Biochemist: The target is [ribosomal protein bS18]-alanine N-acetyltransferase from Neisseriaceae, or possibly one domain of it: MKTNRLAQPNDLADLQRIDTQSNPSAWTAAHFEAACTSPHDTVLVLQQQQHIVAFIVWQTVCDEMELHLIATDTAYRQQGCASALIEHMLHVAHQQNIARIFLEVRQSNHAAQQLYAKHGFVHIATRKNYYSNGENAWIMERLC

The starting design is a 64-residue minibinder: MKTEEEIEEDREIFEEVKALLKEGRKPMEAAAKSGSQEIKDNFVEAYLEFQKFLSKKFLAPQSR

This is the structural model for those sequences.
């Protein structure tokens, strides 16, 4: 059984381990530390048998949210981990009267785009040459 | 530990940032209705950078 909880300082190594498995622009330890200490950031982990298997990071700015990062340990993929974390973020958004949520996703990341579309995100704009390799980003928005 | 005065100042700043975001997204919303995709892309980018600027400048725990 998988449960979620807020990240704690001693989780940073696991967050980095999971992130580097599939993120070309993996966050540094400093990025994760800043997110865990900011009152406007939320770092939520999904845990199974005391092992972190996935995590999500979002930021709240007034009545809007931005999903910054989501990752699932490759050993636990295709078990609904990312969807469970997104559903929790959406639940929090509802409770906080959030008007909209934004995210950026690589134009080539069709799996993530489909996951976000399943949860009501819509492609609203493209930021050209956004990533370091020159790849465009899709900007997706969910109205709440 | 923040004083009562500092807490009230933070609340006032939060309300001003909220008002600025409301005004800042109006061009983005207008472009969505009538602009070309290029214009819409530009205003969405501008709004998101504006939001990040306000968050970093006024809502982040900069005094820690």
């Amino acid at each position: 059984m998988k449960t979620n909880r807020l990240a704690q300082p001693n989780d940073l190594a696991d967050l980095q381990r999971i992130d580097t498995q599939s993120n070309p622009s993996a966050w540094t330890a400093a990025h994760f530390e800043a997110a865990c200490t900011s009152p406007h950031d939320t770092v939520l982990v999904l845990q199974q048998q005391q092992h972190i298997v996935a995590f999500i990071v979002w930021q709240t700015v007034c009545d809007e949210m931005e999903l910054h990062l989501i990752a699932t340990d490759t050993a636990y993929r295709q078990q609904g981990c990312a969807s469970a974390l997104i559903e929790h973020m959406l639940h929090v958004a509802h409770q906080q009267n959030i008007a909209r949520i934004f995210l950026e996703v690589r134009q080539s990341n069709h799996a993530a785009q489909q996951l976000y579309a399943k949860h009501g995100f819509v492609h609203i704009a493209t930021r050209k040459n956004y990533y370091s390799n020159g790849e465009n980003a899709w900007i997706m928005e969910r109205l709440c | 530990m923040k004083t009562e005065e500092e807490i009230e100042e933070d609340r006032e700043i939060f309300e001003e940032v909220k008002a600025l975001l409301k005004e800042g997204r109006k061009p983005m919303e207008a472009a969505a209705k009538s602009g070309s995709q290029e214009i819409k892309d530009n205003f969405v980018e501008a709004y998101l950078e504006f939001q990040k600027f306000l968050s970093k400048k006024f809502l982040a725990p900069q005094s820690r």

Where does it sit?

Structural biologist: Its two helices lie against the target's strands, around V61, E64, E66, R100, F102 and I124 to R127, and reach the loops carrying H40 and C62. All structures and binding effects here are computed, not measured.

Biochemist: In the first trial, what is the net effect of K52Y, in the binder's second helix?

Structural biologist: A large predicted loss. K52 forms salt bridges with the target's E66 and E104, although it also lies near the positive R127. With tyrosine there is no reliable pose to inspect. A neutral ring may suit that acidic pair poorly. The starting design remains the reference, our best so far.

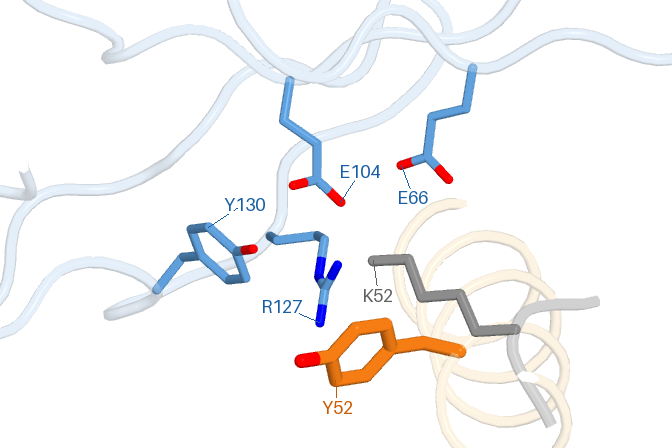
K52Y near the target's E66, E104, R127 and Y130, with the old side chain gray, the new one orange and target residues blue. In every panel, a dashed line is a polar contact in that particular model; the discussion ignores those that don't recur across predictions.

Biochemist: Does binding rise after Q37R, E45I and Q62M?

Structural biologist: Yes, it is predicted to rise sharply. In the second helix, I45 gives up glutamate's salt bridge to the target's R127 but still packs against it, plausibly using the arginine's hydrocarbon stem. Binder Q37 grazes the target's I124 and A125, whereas R37 holds no contact. In the binder's tail loop, M62 brushes the target's H40, while L59 stops packing there. These modest differences don't explain so large a gain or single out one change. All three enter the reference.

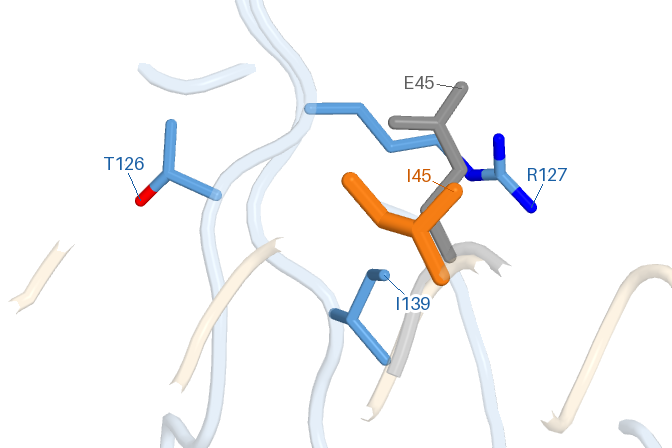
E45I beside the target's T126, R127 and I139.

Biochemist: Consider E29W with M62S. Do they raise, lower or preserve binding?

Structural biologist: They lower it greatly in the prediction, and the binder's placement becomes uncertain. E29, in the first helix, loses the charge it uses to pair with the target's R100. Since M62 only brushes H40, I suspect the tryptophan more, but the two aren't separated. The reference stands.

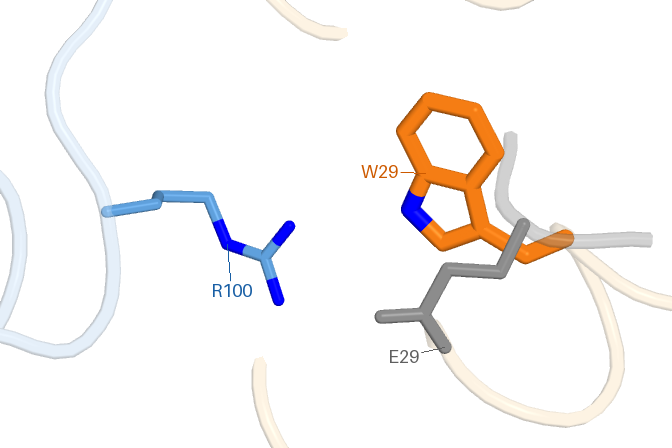
E29W beside the target's R100.

Biochemist: What is the net effect of M28W, A60S and R64T?

Structural biologist: A large computed loss, again without a trustworthy pose. In the reference, first-helix M28 just reaches the target's R100 and F102, while in the tail A60 grazes the target's H40 and R64 rests on its P39. Tryptophan might crowd the first spot, or threonine might be too short for the last. None is kept.

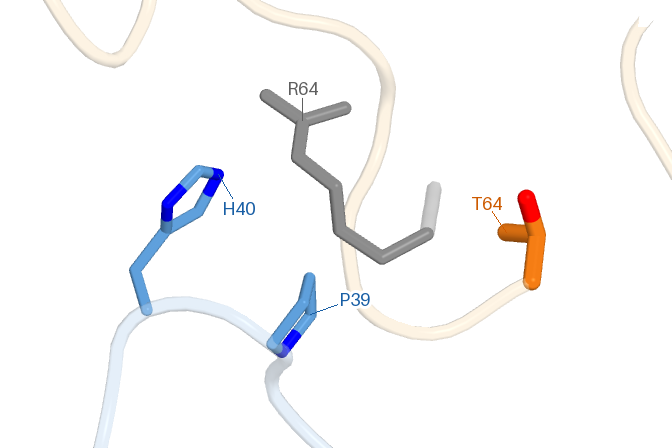
R64T near the target's P39 and H40, with the variant laid onto the earlier design's pose.

Biochemist: Does binding rise with I45E and S63L?

Structural biologist: No, predicted binding falls. The restored glutamate regains its salt bridge to the target's R127. The tail's L63 packs on the target's P39, where serine has no lasting contact, and binder R25 now leans on R100. Those added contacts don't explain a loss. It fits a preference for isoleucine at 45, though leucine could be responsible. We keep the reference.

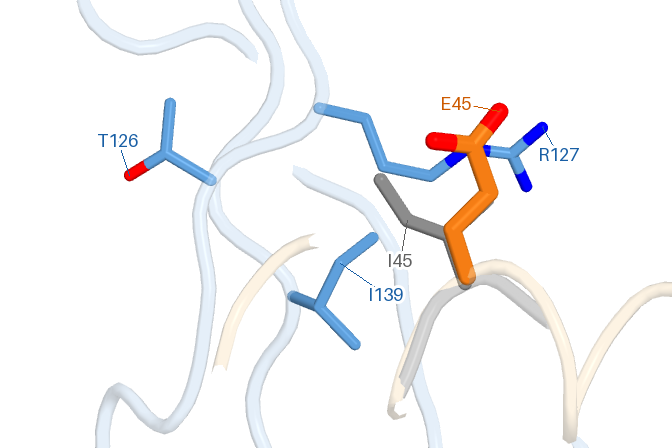
I45E near the target's T126, R127 and I139.

Biochemist: Consider F14I, D41E and L48I. Which way does binding go?

Structural biologist: Steeply down, by the prediction. In the first helix, I14 loses phenylalanine's contact with the target's C62. In the second, E41 still touches the target's A125 but loses aspartate's hydrogen bond to the T126 backbone, and I48 keeps F102 but loses I139. Binder Q51 and S55 also leave the target's V61. New contacts from K52 and L59 apparently can't compensate. Even similar side chains differ in reach and branching, which may matter here. All three are dropped.

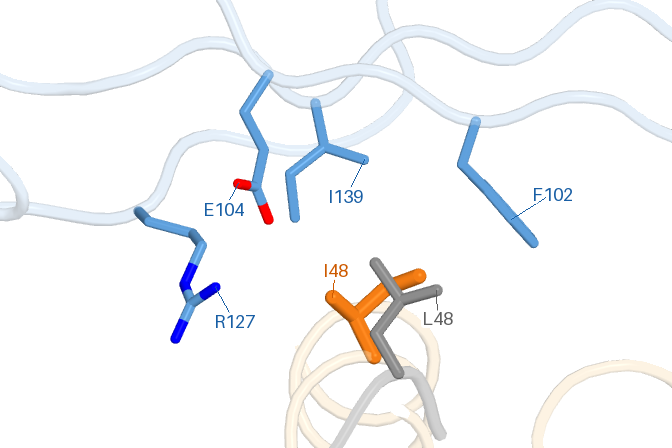
L48I among the target's F102, E104, R127 and I139.

Biochemist: And the net effect of F14Y, Q51N and A60T?

Structural biologist: A predicted loss. Y14 trades packing on the target's C62 for a hydrogen bond to its backbone and packing on H40. But N51, shorter than glutamine, loses the second helix's hydrogen bond to the target's E64 and its hold on V61, while T60 makes no stable contact. The pose shifts, and binder D41 loses its bond to T126, so the cause is hard to localize. The reference is unchanged.

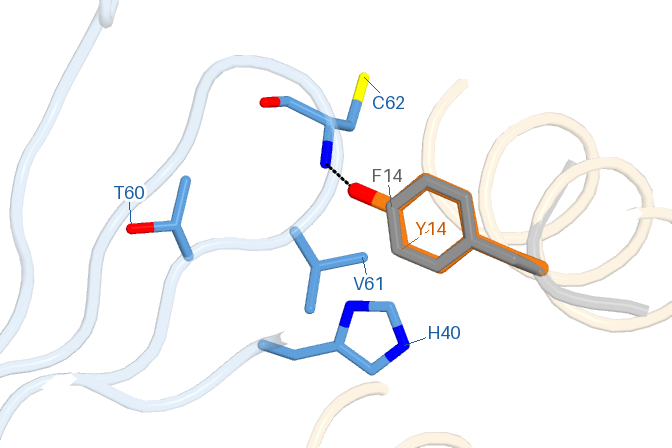
F14Y near the target's H40, T60, V61 and C62, with the old binder laid onto the new pose.

Biochemist: Does M28Y alone make binding rise?

Structural biologist: No, it falls heavily in the model. Where methionine only skims the target's R100 and F102, tyrosine packs on F102 and hydrogen-bonds to E141. That looks attractive, and the contacts don't account for the result. With the earlier tryptophan variant, it suggests this position tolerates large rings poorly. M28 stays.

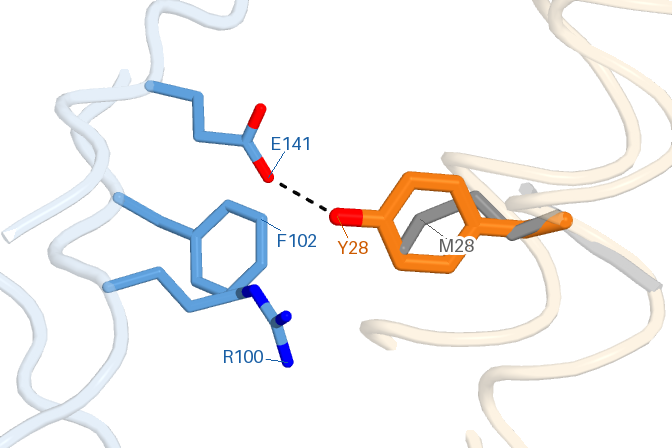
M28Y beside the target's R100, F102 and E141.

Biochemist: Consider Q51R with S55Y. Is binding raised, lowered or preserved?

Structural biologist: Raised, according to the prediction. Both sit in the second helix. R51 keeps glutamine's packing on the target's V61 and replaces a hydrogen bond to E64 with salt bridges to both E64 and E66. Serine 55 packs only on V61, whereas tyrosine spreads across the target's H40, Q59 and V61 and hydrogen-bonds to Q59. A positive charge facing two acids and a ring covering more surface could both help. The pair joins the reference.

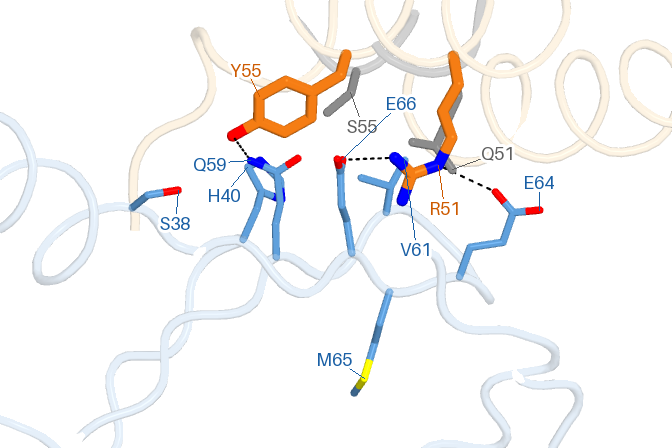
Q51R and S55Y with the target's S38, H40, Q59, V61, E64, M65 and E66.

Biochemist: What net effect does V44I have?

Structural biologist: Essentially none is predicted. This second-helix valine sits on the target's I124, A125 and I139, and isoleucine keeps the first two. Elsewhere, binder R51 gains packing on E64 and R25 loses a salt bridge to D63. The extra carbon seems tolerated but unrewarded, so V44 remains.

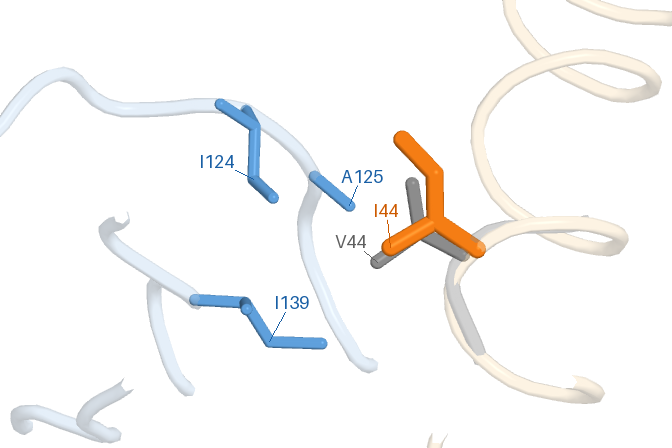
V44I against the target's I124, A125 and I139.

Biochemist: Does binding rise after F14E?

Structural biologist: Yes, computed binding rises. Phenylalanine's packing on the target's C62 gives way to a hydrogen bond from glutamate to H40. Binder V17 now packs on C62, K18 on the target's D63, and Y55 adds a hydrogen bond to S38, although binder L59 loses its backbone bond to H40. Perhaps a polar partner suits the histidine while neighboring residues cover the cysteine. E14 goes into the reference.

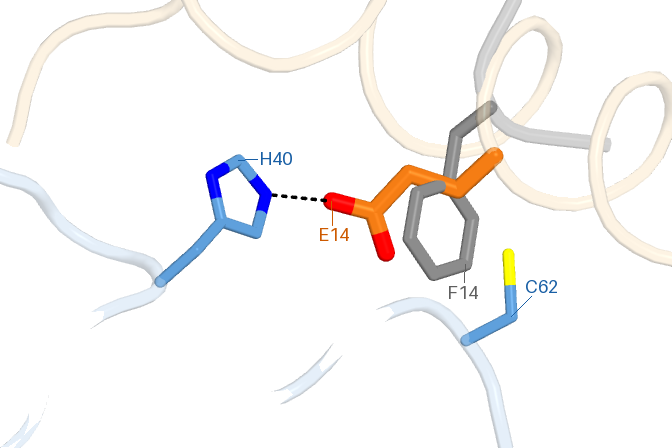
F14E near the target's H40 and C62.

Biochemist: Consider Y55W, M62R and S63R. What happens to binding?

Structural biologist: The prediction is that they lower it. W55 still covers the target's Q59 and V61 but, lacking tyrosine's hydroxyl, bonds to neither S38 nor Q59, and it leaves H40. Neither new tail arginine finds a partner, whereas M62 now packs on H40 in the reference and S63 grazes P39. Binder R64 also lets go of the target's T37, S38 and P39. Either the ring or the tail could be responsible, and none is retained.

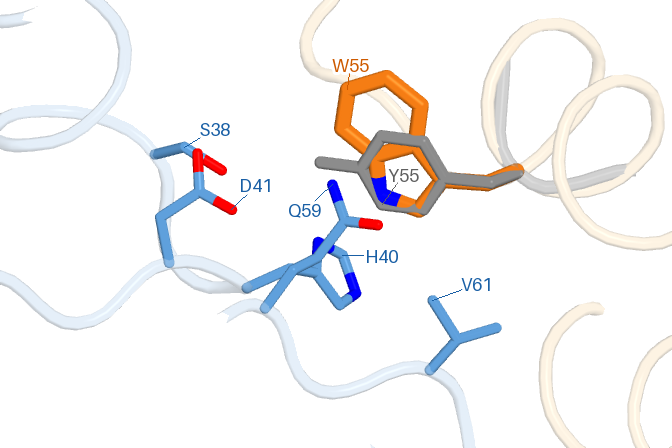
Y55W among the target's S38, H40, D41, Q59 and V61.

Biochemist: What is the net effect of D41N with I45V?

Structural biologist: A loss in modelled binding. Binder N41 keeps aspartate's contacts with the target's A125 and the T126 backbone, and V45 still packs on R127. The visible difference is far off, where binder R64 releases T37, S38 and P39. Lost charge or a smaller hydrophobic surface might matter, but the local contacts don't say. The reference holds.

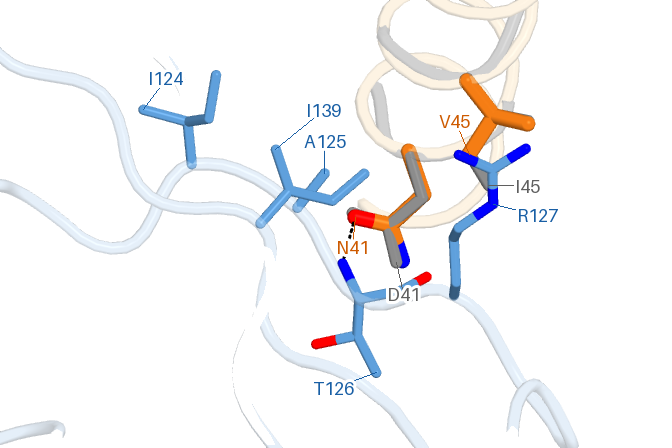
D41N and I45V along the target's I124, A125, T126, R127 and I139.

Biochemist: Does binding rise with Y55G?

Structural biologist: No, it is predicted to plunge. Glycine loses tyrosine's hydrogen bonds to the target's S38 and Q59 and all its packing on H40, Q59 and V61. Binder E14 and M62 also lose H40. As a lone change, this suggests Y55 anchors that region, though glycine may also destabilize the helix. Y55 stays.

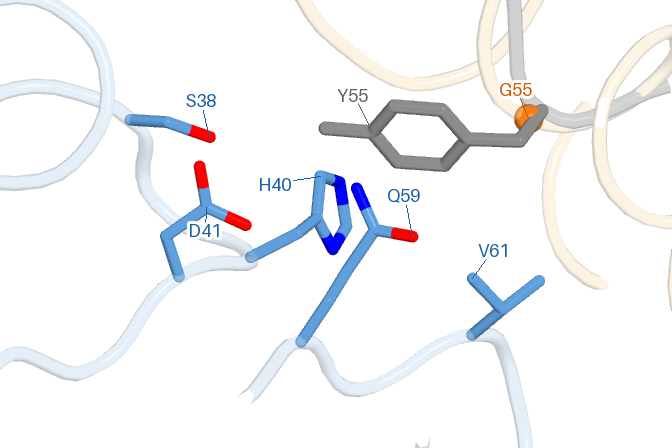
Y55G with the target's S38, H40, D41, Q59 and V61.

Biochemist: Consider K18Y, V44M and E49Q. Do they raise, lower or preserve binding?

Structural biologist: They lower predicted binding substantially. In the first helix, Y18 keeps lysine's packing on the target's C62 and D63 and adds a hydrogen bond to D63, but binder V17 leaves C62. In the second, M44 swaps the target's I139 for F102, and neutral Q49 gives up glutamate's salt bridge to R127. That lost charge pair is a plausible cause, as is methionine's different fit. We stay with the reference.

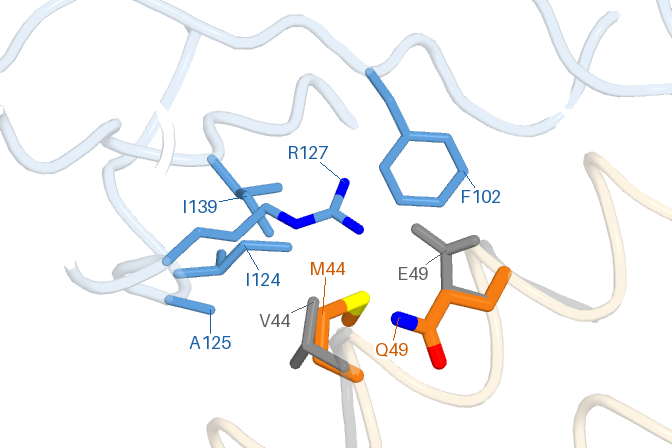
V44M and E49Q near the target's F102, I124, A125, R127 and I139.

Biochemist: What is the net effect of L21F, R25W and L59R?

Structural biologist: A large predicted loss, with no dependable pose. In the reference's first helix, L21 packs on the target's C62, and R25 pairs with E64 while lying against R100 despite their like charges. L59, ending the second helix, only skims H40 and V61. Two bulky rings and a lost salt bridge could disrupt the fit, but I can't apportion blame. None is carried forward.

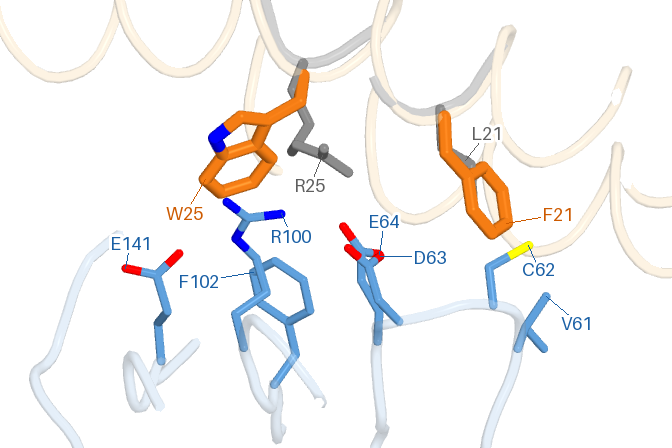
R25W and L21F near the target's V61, C62, D63, E64, R100, F102 and E141.

Biochemist: Which design is best overall?

Structural biologist: The one carrying F14E, Q37R, E45I, Q51R, S55Y and Q62M. It has a confidently modelled interface and is predicted to bind far better than the start.

Its sequence is: MKTEEEIEEDREIEEEVKALLKEGRKPMEAAAKSGSREIKDNFVIAYLEFRKFLYKKFLAPMSR

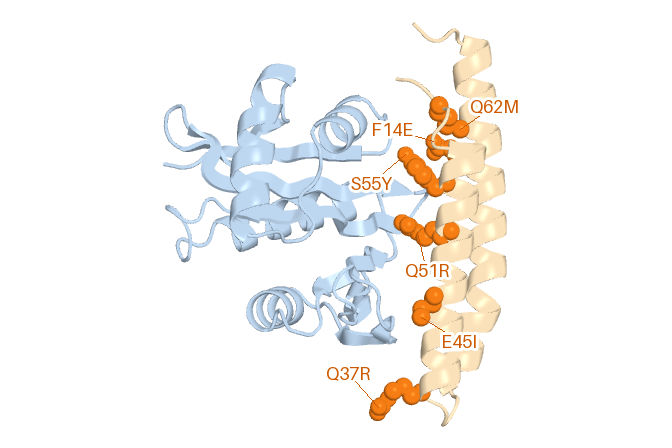
The final complex, with the target pale blue, the binder pale orange and side chains that differ from the start as orange spheres.

Biochemist: So what does this target want from a binder?

Structural biologist: The predictions favor aliphatic side chains at binder positions 44 and 48, over the target's F102, I124, A125 and I139, with Y47 bridging F102 and E64. They favor tyrosine at 55, covering H40, Q59 and V61 while making hydrogen bonds, and glutamate at 14, facing H40. Binder V17, K18 and L21 cover the target's C62.

With less certainty, since these positions change only alongside others, they favor arginines at 25 and 51 facing the target's acidic strand, aspartate at 41 for the T126 backbone, and isoleucine at 45 with glutamate at 49 against R127. The tail's M62 and R64 add contacts around the target's P39 and H40.

They disfavor tyrosine at 28 or 52, glycine at 55 and, more tentatively, other large rings at 21, 25, 28 and 29. An added hydrogen bond or salt bridge alone doesn't ensure better predicted binding.